User: The target is a DUF5659 domain-containing protein from the Parcubacteria group, possibly just one domain of it, and the binder is a nanobody.

Target: MAVPTKIKLKDFFKAVQLIAVEKGITANPYKGSRGSAVCFRFFKKNEETPFYLFCYDEDLHSRVIYSDDLKKACKGLGINKKEFEGFVKKMR

Starting nanobody: EVQLVESGGGLVQAGESLRLSCAASGSIFEDLIYGWYRQPPGKQREGVAAIWGTDTMTYAESVKGRFAISKANAKNTVYLQMNSLRPEDTAVYYCKVIGLLPDYWGQGTQVTVSS

This is the structural model for those sequences.
């Protein structure tokens, strides 16, 4: 069963990119080729090939990111869920 | 659509300061998140600083304490104050809107720091 978080999709999209700035990671967003998917390619400094990629569905009724997709973002950013959530609170 | 124009780049000596400006078009300036990114020669673009709201910002570790991002909503302009510049800060600096898809970038302004 998909487990929603309290993080709005719009805040999640912004937070991934902002945390990447802080971590020295380039997080490039793009729309998936079909459906309502939004994807990120992650690049380390000085590297042209991405080391990580994940996608999530932006057309969710709840308008929040699911826990499993938050885990994917956290893995790419090298942080845990509490750190991600703390950053979102700082955004506000 | 949002258009971004960077200015203020140039050639300076190590230890000097520069202030970059990013003029944004459009009536939604106040609600957007802005970032400065840089592309050193032969390297990928990397994040430098970002600002949202009036006082909320984040910085890459390599520039903390030396660079300051700010914005003037009345002028639709984002600034990057760069102090204590080092040769490794040499790059094309880009302004970007964060939180929109597709990405909106400026054309870039060159900063060159000689030793």
């Amino acid at each position: 069963m998909a487990v929603p978080t309290k993080i709005k999709l719009k805040d999640f999209f912004k937070a991934v990119q902002l945390i990447a700035v802080e971590k020295g990671i380039t997080a490039n967003p793009y729309k998936g080729s079909r459906g309502s998917a939004v994807c990120f390619r992650f690049f380390k400094k000085n590297e042209e090939t991405p080391f990580y990629l994940f996608c999530y569905d932006e057309d969710l009724h709840s308008r929040v990111i699911y826990s499993d997709d938050l885990k994917k973002a956290c893995k790419g950013l090298g942080i845990n869920k509490k750190e991600f959530e703390g950053f979102v609170k700082k955004m506000r | 659509e949002v258009q971004l124009v960077e200015s203020g780049g140039g050639l300076v000596q190590a230890g000097e300061s520069l202030r970059l400006s990013c003029a944004a078009s459009g009536s939604i300036f106040e609600d957007l998140i802005y970032g400065w990114y840089r592309q050193p020669p032969g390297k990928q673009r990397e994040g430098v600083a970002a600002i949202w709201g009036t006082d909320t910002m984040t910085y890459a570790e390599s520039v903390k304490g030396r660079f300051a991002i700010s914005k003037a909503n009345a002028k639709n302009t984002v600034y990057l104050q760069m102090n204590s510049l080092r040769p490794e800060d040499t790059a094309v600096y880009y302004c970007k809107v964060i939180g929109l898809l597709p990405d909106y970038w400026g054309q870039g302004t060159q900063v060159t720091v000689s030793s």

What does the site look like?

Expert: The target's helices supply hydrophobic Phe13, Leu18, Val21, Phe87 and Met91 beside polar Lys14, Gln17 and Glu22. Strand residues such as Thr26, Pro29 and Tyr30, and a loop around Asn46, extend the surface. Nanobody numbering is sequential along the chain. All structures and binding effects here come from prediction, not from laboratory measurement.

User: Each candidate is compared with its parent, the best design so far. Take G99S+L100G+L101N in CDR3. Gly99 grazes the target's Phe13, Lys14 and Gln17, Leu100 brushes Phe13, and Leu101 rests on Pro29, Tyr30 and Lys31.

Expert: Predicted affinity decreases sharply, and no reliable pose emerges. Removing both leucines may cost hydrophobic contact and loosen the loop, but the mutations cannot be judged separately.

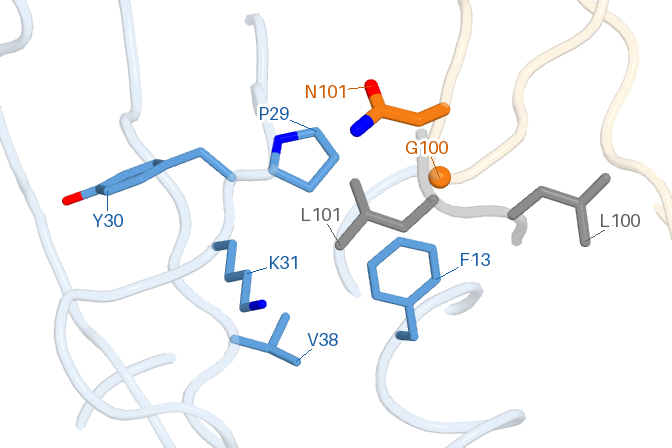
L101N and L100G near target Phe13, Pro29, Tyr30 and Lys31, with old side chains gray, new ones orange and target residues blue. Dashes in these pictures mark polar contacts in a single prediction; the text counts only contacts that most of the models share.

User: What about T58D? Thr58 in CDR2 touches the target's Val21 and hydrogen-bonds to Glu22.

Expert: The modelled interaction gets much weaker, with no dependable placement. Aspartate probably puts a negative charge beside Glu22 while offering Val21 little nonpolar surface.

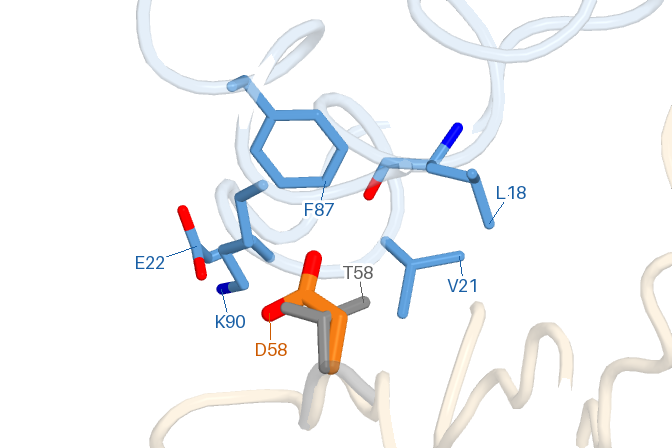
T58D overlaid on the parent's pose, near target Val21, Glu22 and Phe87.

User: And T56D+I98A+G99S? Thr56 skims the target's Lys90 and Met91, Ile98 lies against Gln17, and Gly99 makes only light contact.

Expert: Predicted binding is greatly reduced, and the pose is uncertain. Alanine may leave a gap over Gln17, though either other mutation could contribute.

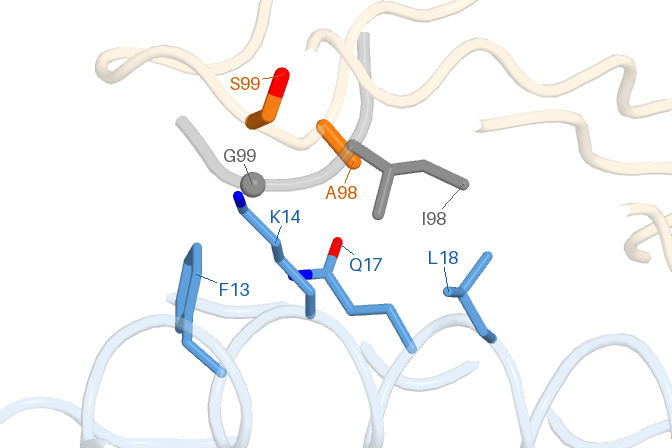
I98A and G99S overlaid on the parent's pose, near target Lys14, Gln17 and Leu18.

User: Ile33 in CDR1 sits against the target's Lys14 and Leu18. What does I33Y do?

Expert: It is predicted to impair binding severely, leaving no trustworthy arrangement. The tyrosine ring is probably too bulky for the space against this helix.

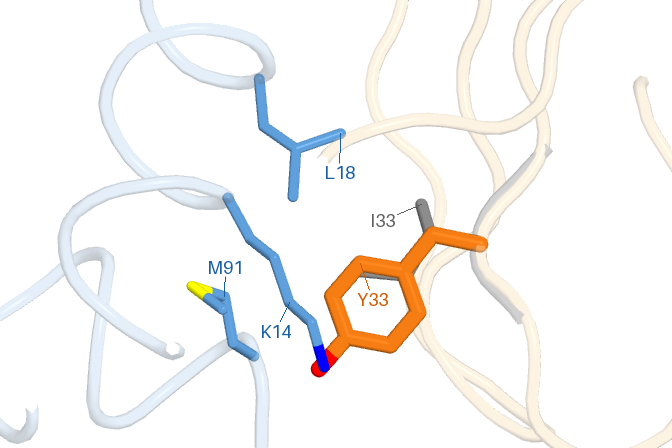
I33Y overlaid on the parent's pose, near target Lys14, Leu18 and Met91.

User: How does G99I+L100I fare? Both original residues lie at the edge of the target's Phe13, and Gly99 also approaches Lys14 and Gln17.

Expert: Predicted affinity decreases, and the nanobody's position is unclear. Isoleucine branches close to the backbone, so a consecutive pair might restrict the loop's shape.

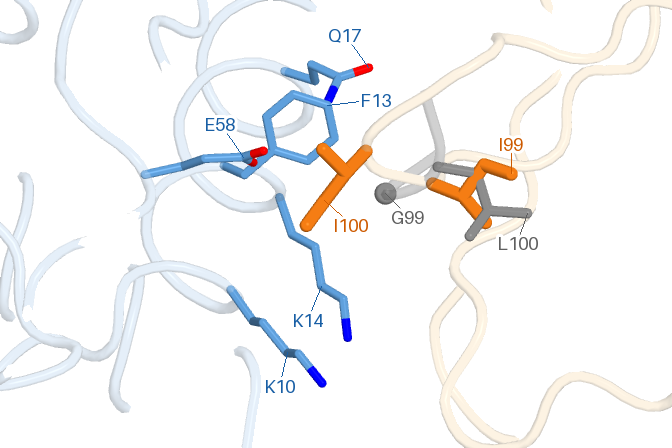
L100I and G99I overlaid on the parent's pose, near target Phe13, Lys14 and Gln17.

User: What of G99L+D103Y? Gly99 grazes that helix, while Asp103 in CDR3 leans on the target's Pro29.

Expert: The pair is predicted to diminish binding substantially, and no convincing complex forms. Both mutations add bulk, and either might crowd the interface.

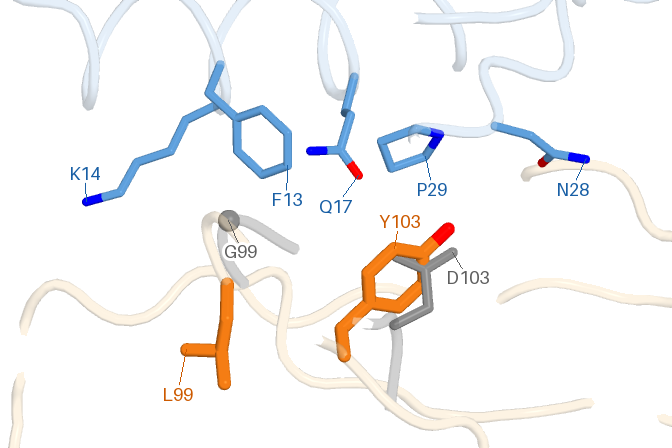
D103Y and G99L near target Lys14, Gln17, Asn28 and Pro29.

User: And T58V, replacing the threonine that meets the target's Val21 and Glu22?

Expert: This is predicted to improve binding, so it becomes the parent. Val58 gives up the hydrogen bond but nestles against the target's Val21 and Phe87. Valine has threonine's shape with a methyl in place of the hydroxyl, suggesting that this pocket values nonpolar contact more than that bond.

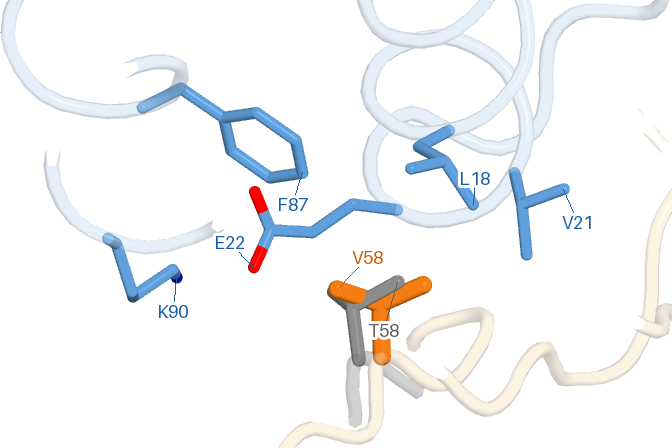
T58V near target Leu18, Val21, Glu22 and Phe87.

User: Thr54 in CDR2 has no lasting contact with the target. Does T54N matter?

Expert: Predicted binding is essentially unchanged, and the parent stays. Asn54 makes no consistent contact either, which probably explains the indifference.

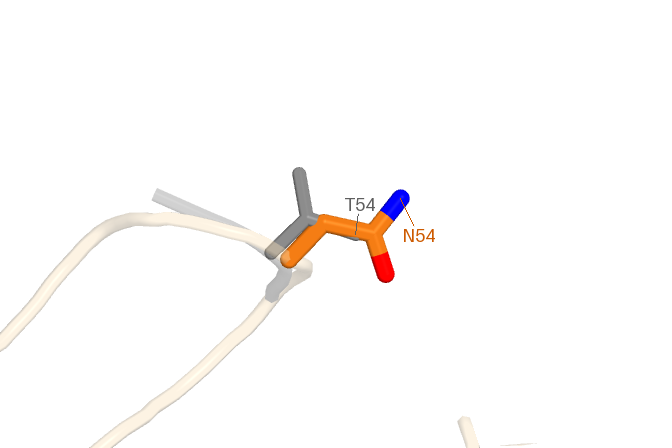
T54N, with no target residue near enough to draw.

User: Consider W52L+L100G. Trp52 in CDR2 covers the target's Met91 and hydrogen-bonds to its backbone, while Leu100 brushes Phe13.

Expert: The modelled interaction gets far weaker, without a settled pose. Leucine cannot make tryptophan's hydrogen bond and glycine may loosen CDR3, but this pairing does not show which matters.

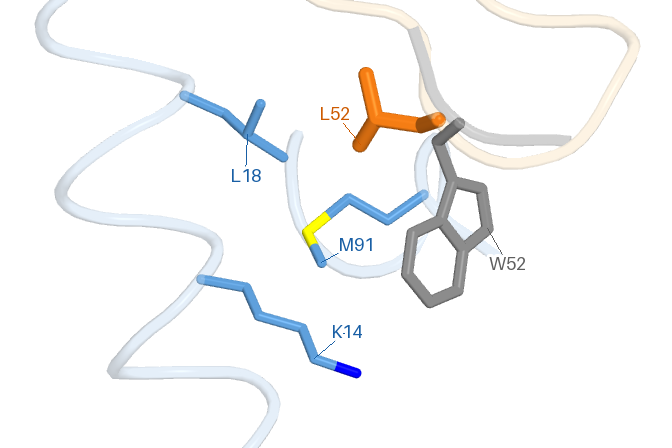
W52L overlaid on the parent's pose, near target Lys14, Leu18 and Met91.

User: What happens with V58M+L101F? Val58 contacts the target's Val21 and Phe87, and Leu101 now fits among Phe13, Pro29, Tyr30, Lys31 and Val38.

Expert: Predicted affinity decreases steeply, and the placement is unreliable. Both replacements stay hydrophobic but are larger, so one or both may overfill a snug pocket.

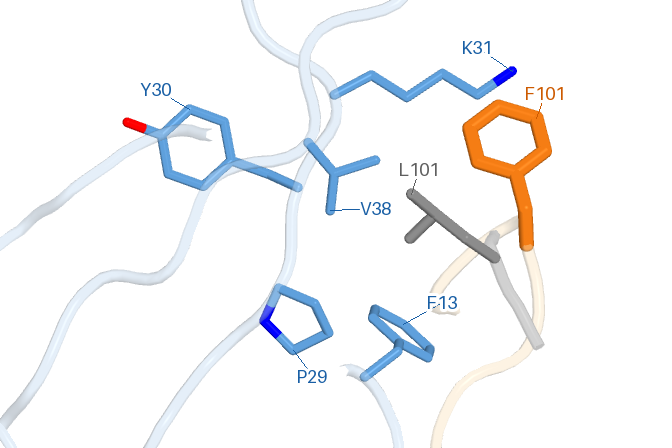
L101F overlaid on the parent's pose, near target Phe13, Pro29, Tyr30 and Val38.

User: How about D103W alone, where the aspartate touches the target's Pro29?

Expert: Predicted binding is strongly reduced, with no credible pose. Aromatic rings often stack well on proline, but this result and the earlier tyrosine candidate suggest there is little room for one here.

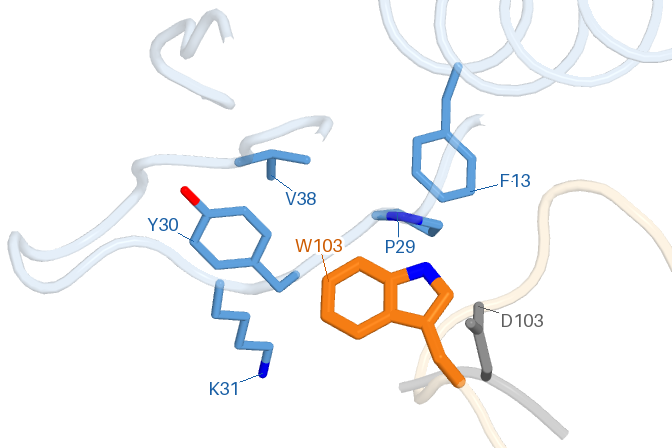
D103W near target Phe13, Pro29, Tyr30 and Lys31.

User: And I33V+W52M? Ile33 meets the target's Lys14 and Leu18, and Trp52 has its contact and backbone bond with Met91.

Expert: Predicted affinity stays about level, so neither mutation is kept. Val33 retains the same partners, and Met52 still touches Met91 without the hydrogen bond. The nanobody's Tyr37 slips off target Val21. Smaller hydrophobic residues seem tolerable at both positions, at least together.

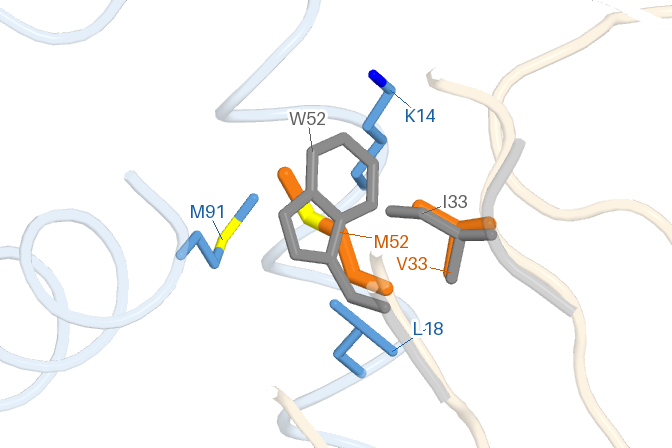
W52M and I33V near target Lys14, Leu18 and Met91.

User: Take T56E+I98D+G99S. Thr56 skims the target's Lys90, Ile98 rests on Gln17, and Gly99 just reaches Phe13, Lys14 and Gln17.

Expert: This is predicted to impair binding heavily, and the pose is unresolved. As with alanine, aspartate at 98 removes hydrophobic cover from Gln17, a plausible cause that the accompanying mutations leave unproven.

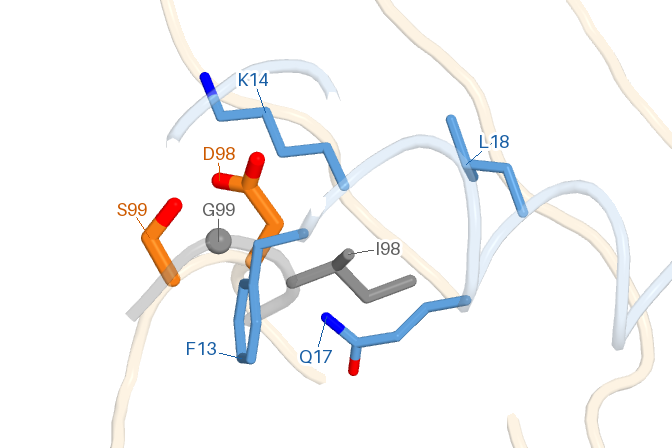
I98D and G99S near target Phe13, Lys14, Gln17 and Leu18.

User: What about G99L+L101M? Gly99 lightly meets the target's helix, and Leu101 fills the pocket by Phe13, Pro29 and Tyr30.

Expert: The modelled interaction gets much weaker, with no clear docking position. Leucine may sit poorly near charged Lys14, or flexible methionine may fill the pocket less well.

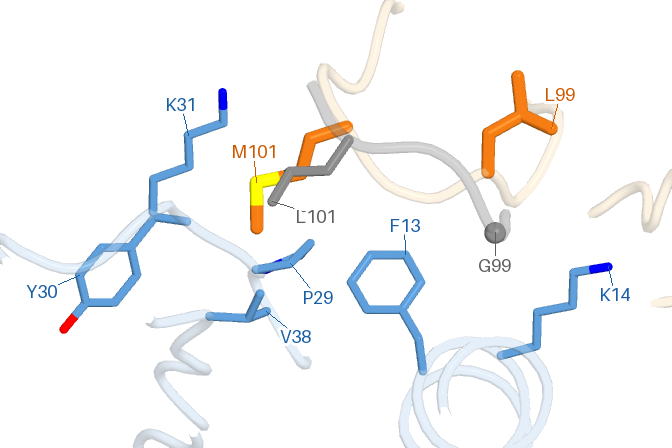
L101M and G99L near target Phe13, Lys14, Pro29 and Tyr30.

User: How does T56R+D103N compare? Thr56 only grazes the target's Lys90, and Asp103 leans on Pro29.

Expert: The pair is predicted to boost binding and joins Val58 in the new parent. Arg56 hydrogen-bonds to the backbone of target Lys90 and Arg92, while Asn103 bonds to Asn28 and the backbone of Pro29. Arginine's reach probably suits the exposed carbonyls at the helix end, and asparagine adds a hydrogen-bond donor without extra bulk. Either could account for the gain.

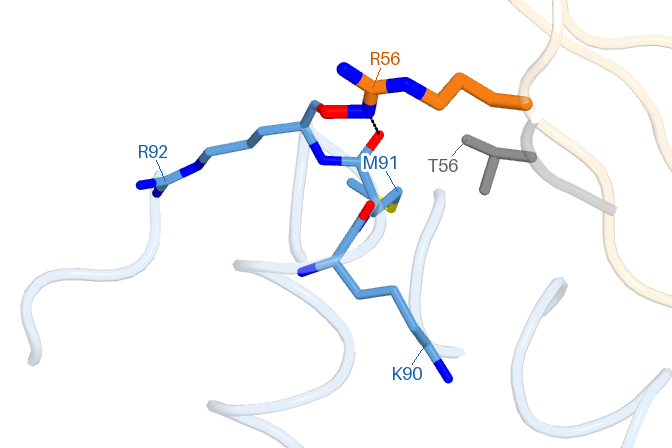
T56R near target Lys90, Met91 and Arg92.

User: And W52F+G99K+L100Y? Trp52 touches the target's Leu18 and Met91, bonding to the latter's backbone. Gly99 and Leu100 make glancing contacts around Phe13.

Expert: Predicted binding is reduced. Phe52 keeps the packing without the hydrogen bond, Lys99 only skims Phe13 and Gln17, and Tyr100 reaches target Glu58. The nanobody's Asn103 loses its bond to Pro29. Lysine may be unwelcome near the target's Lys14, though its effect is not isolated.

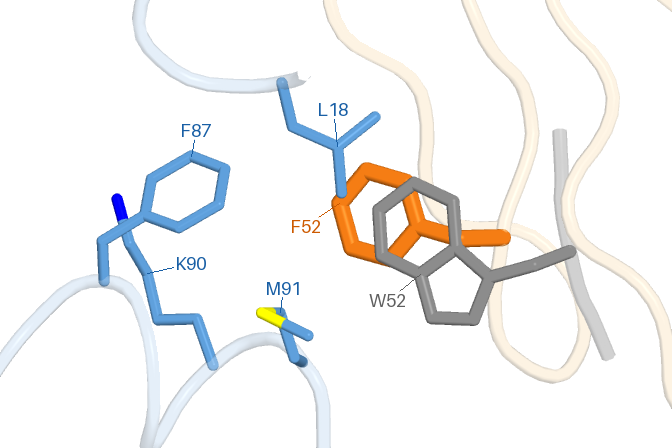
W52F near target Leu18, Phe87, Lys90 and Met91.

User: What does I98F+L100G do? Ile98 lies on the target's Gln17, and Leu100 brushes Phe13.

Expert: Predicted affinity decreases. Phe98 spans Gln17 and Leu18, Gly100 stays marginally in touch with Phe13, and the nanobody's Ser62 gains a hydrogen bond to target Lys45. However, Tyr37 leaves target Val21 and Asn103 loses its bond to Pro29. The contacts do not clearly identify a cause, though every candidate containing L100G has fared poorly.

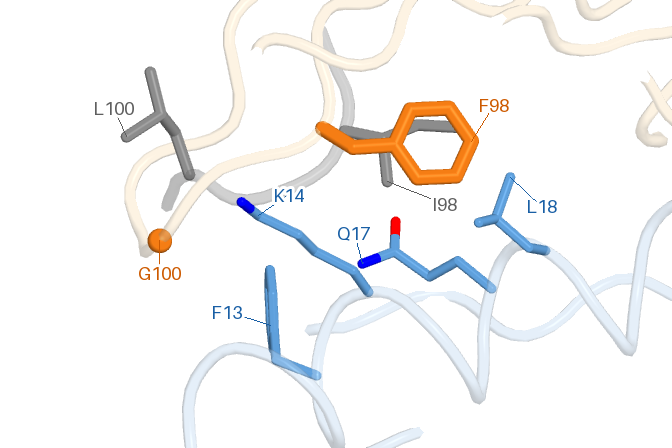
I98F and L100G near target Phe13, Lys14, Gln17 and Leu18.

User: Consider W52L+I98F+G99D. Trp52 holds the target's Leu18 and Met91, including the backbone bond, Ile98 rests on Gln17, and Gly99 grazes Phe13, Lys14 and Gln17.

Expert: Predicted binding is improved, and all three mutations are kept. Leu52 still touches Leu18 and Met91. Phe98 spreads over Gln17, Leu18 and Val21, with its backbone hydrogen-bonded to Gln17, and Asp99 packs against Lys14 in a salt bridge. These gains apparently outweigh losing tryptophan's hydrogen bond, Tyr37's contact with Val21 and Asn103's bond to Pro29.

No single mutation can take the credit. W52L and I98F each fared poorly alongside L100G, which suggests that Leu100 supports the loop, that Asp99 compensates, or both.

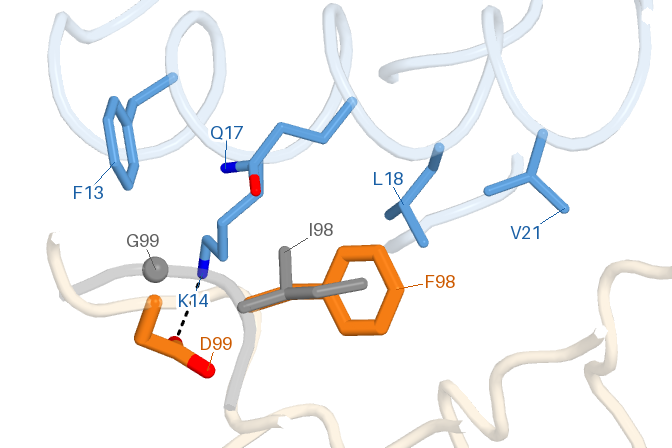
I98F and G99D near target Lys14, Gln17, Leu18 and Val21.

User: Which design is best overall?

Expert: That candidate, carrying W52L+T56R+V58 in CDR2 and I98F+G99D+D103N in CDR3, where Val58 comes from T58V. Its predicted binding is far stronger than the starting nanobody's, and its interface is modelled with confidence.

Final nanobody: EVQLVESGGGLVQAGESLRLSCAASGSIFEDLIYGWYRQPPGKQREGVAAILGTDRMVYAESVKGRFAISKANAKNTVYLQMNSLRPEDTAVYYCKVFDLLPNYWGQGTQVTVSS

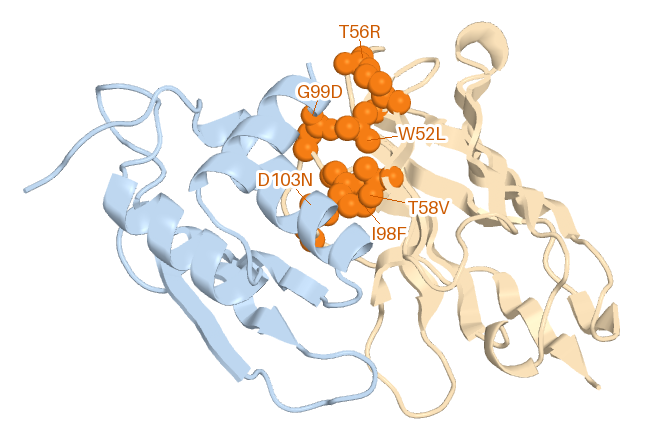
The final complex, with the target pale blue, the nanobody pale orange and side chains that differ from the start as orange spheres.

User: So what does this target want from a binder?

Expert: The predictions favor well-fitted hydrophobic side chains over the target's Leu18, Val21, Phe87 and Met91. That means isoleucine or valine at nanobody position 33, a nonpolar residue at 52, and valine at 58, the only gain isolated by a single mutation. Phenylalanine at 98 fits in the winning combination. Leu101 fills the pocket by target Phe13, Pro29 and Tyr30, and no candidate replacing it or Leu100 does well.

Around that core, they favor complementary polar groups: Asp99 against the target's Lys14, Lys96 bonding to Gln17, and Arg56 reaching the backbone of Met91 and Arg92. The framework's Arg45 adds a backbone bond to target Thr26. Asparagine suits 103, although its hydrogen bonds do not persist in the final design.

The clearest things to avoid are large aromatics at 33 or 103 and aspartate at 58. With less certainty, since they appear only in combinations, the predictions also disfavor acids at 56, larger residues at 58, alanine or aspartate at 98, serine, lysine or bulky aliphatic residues at 99, and glycine at 100.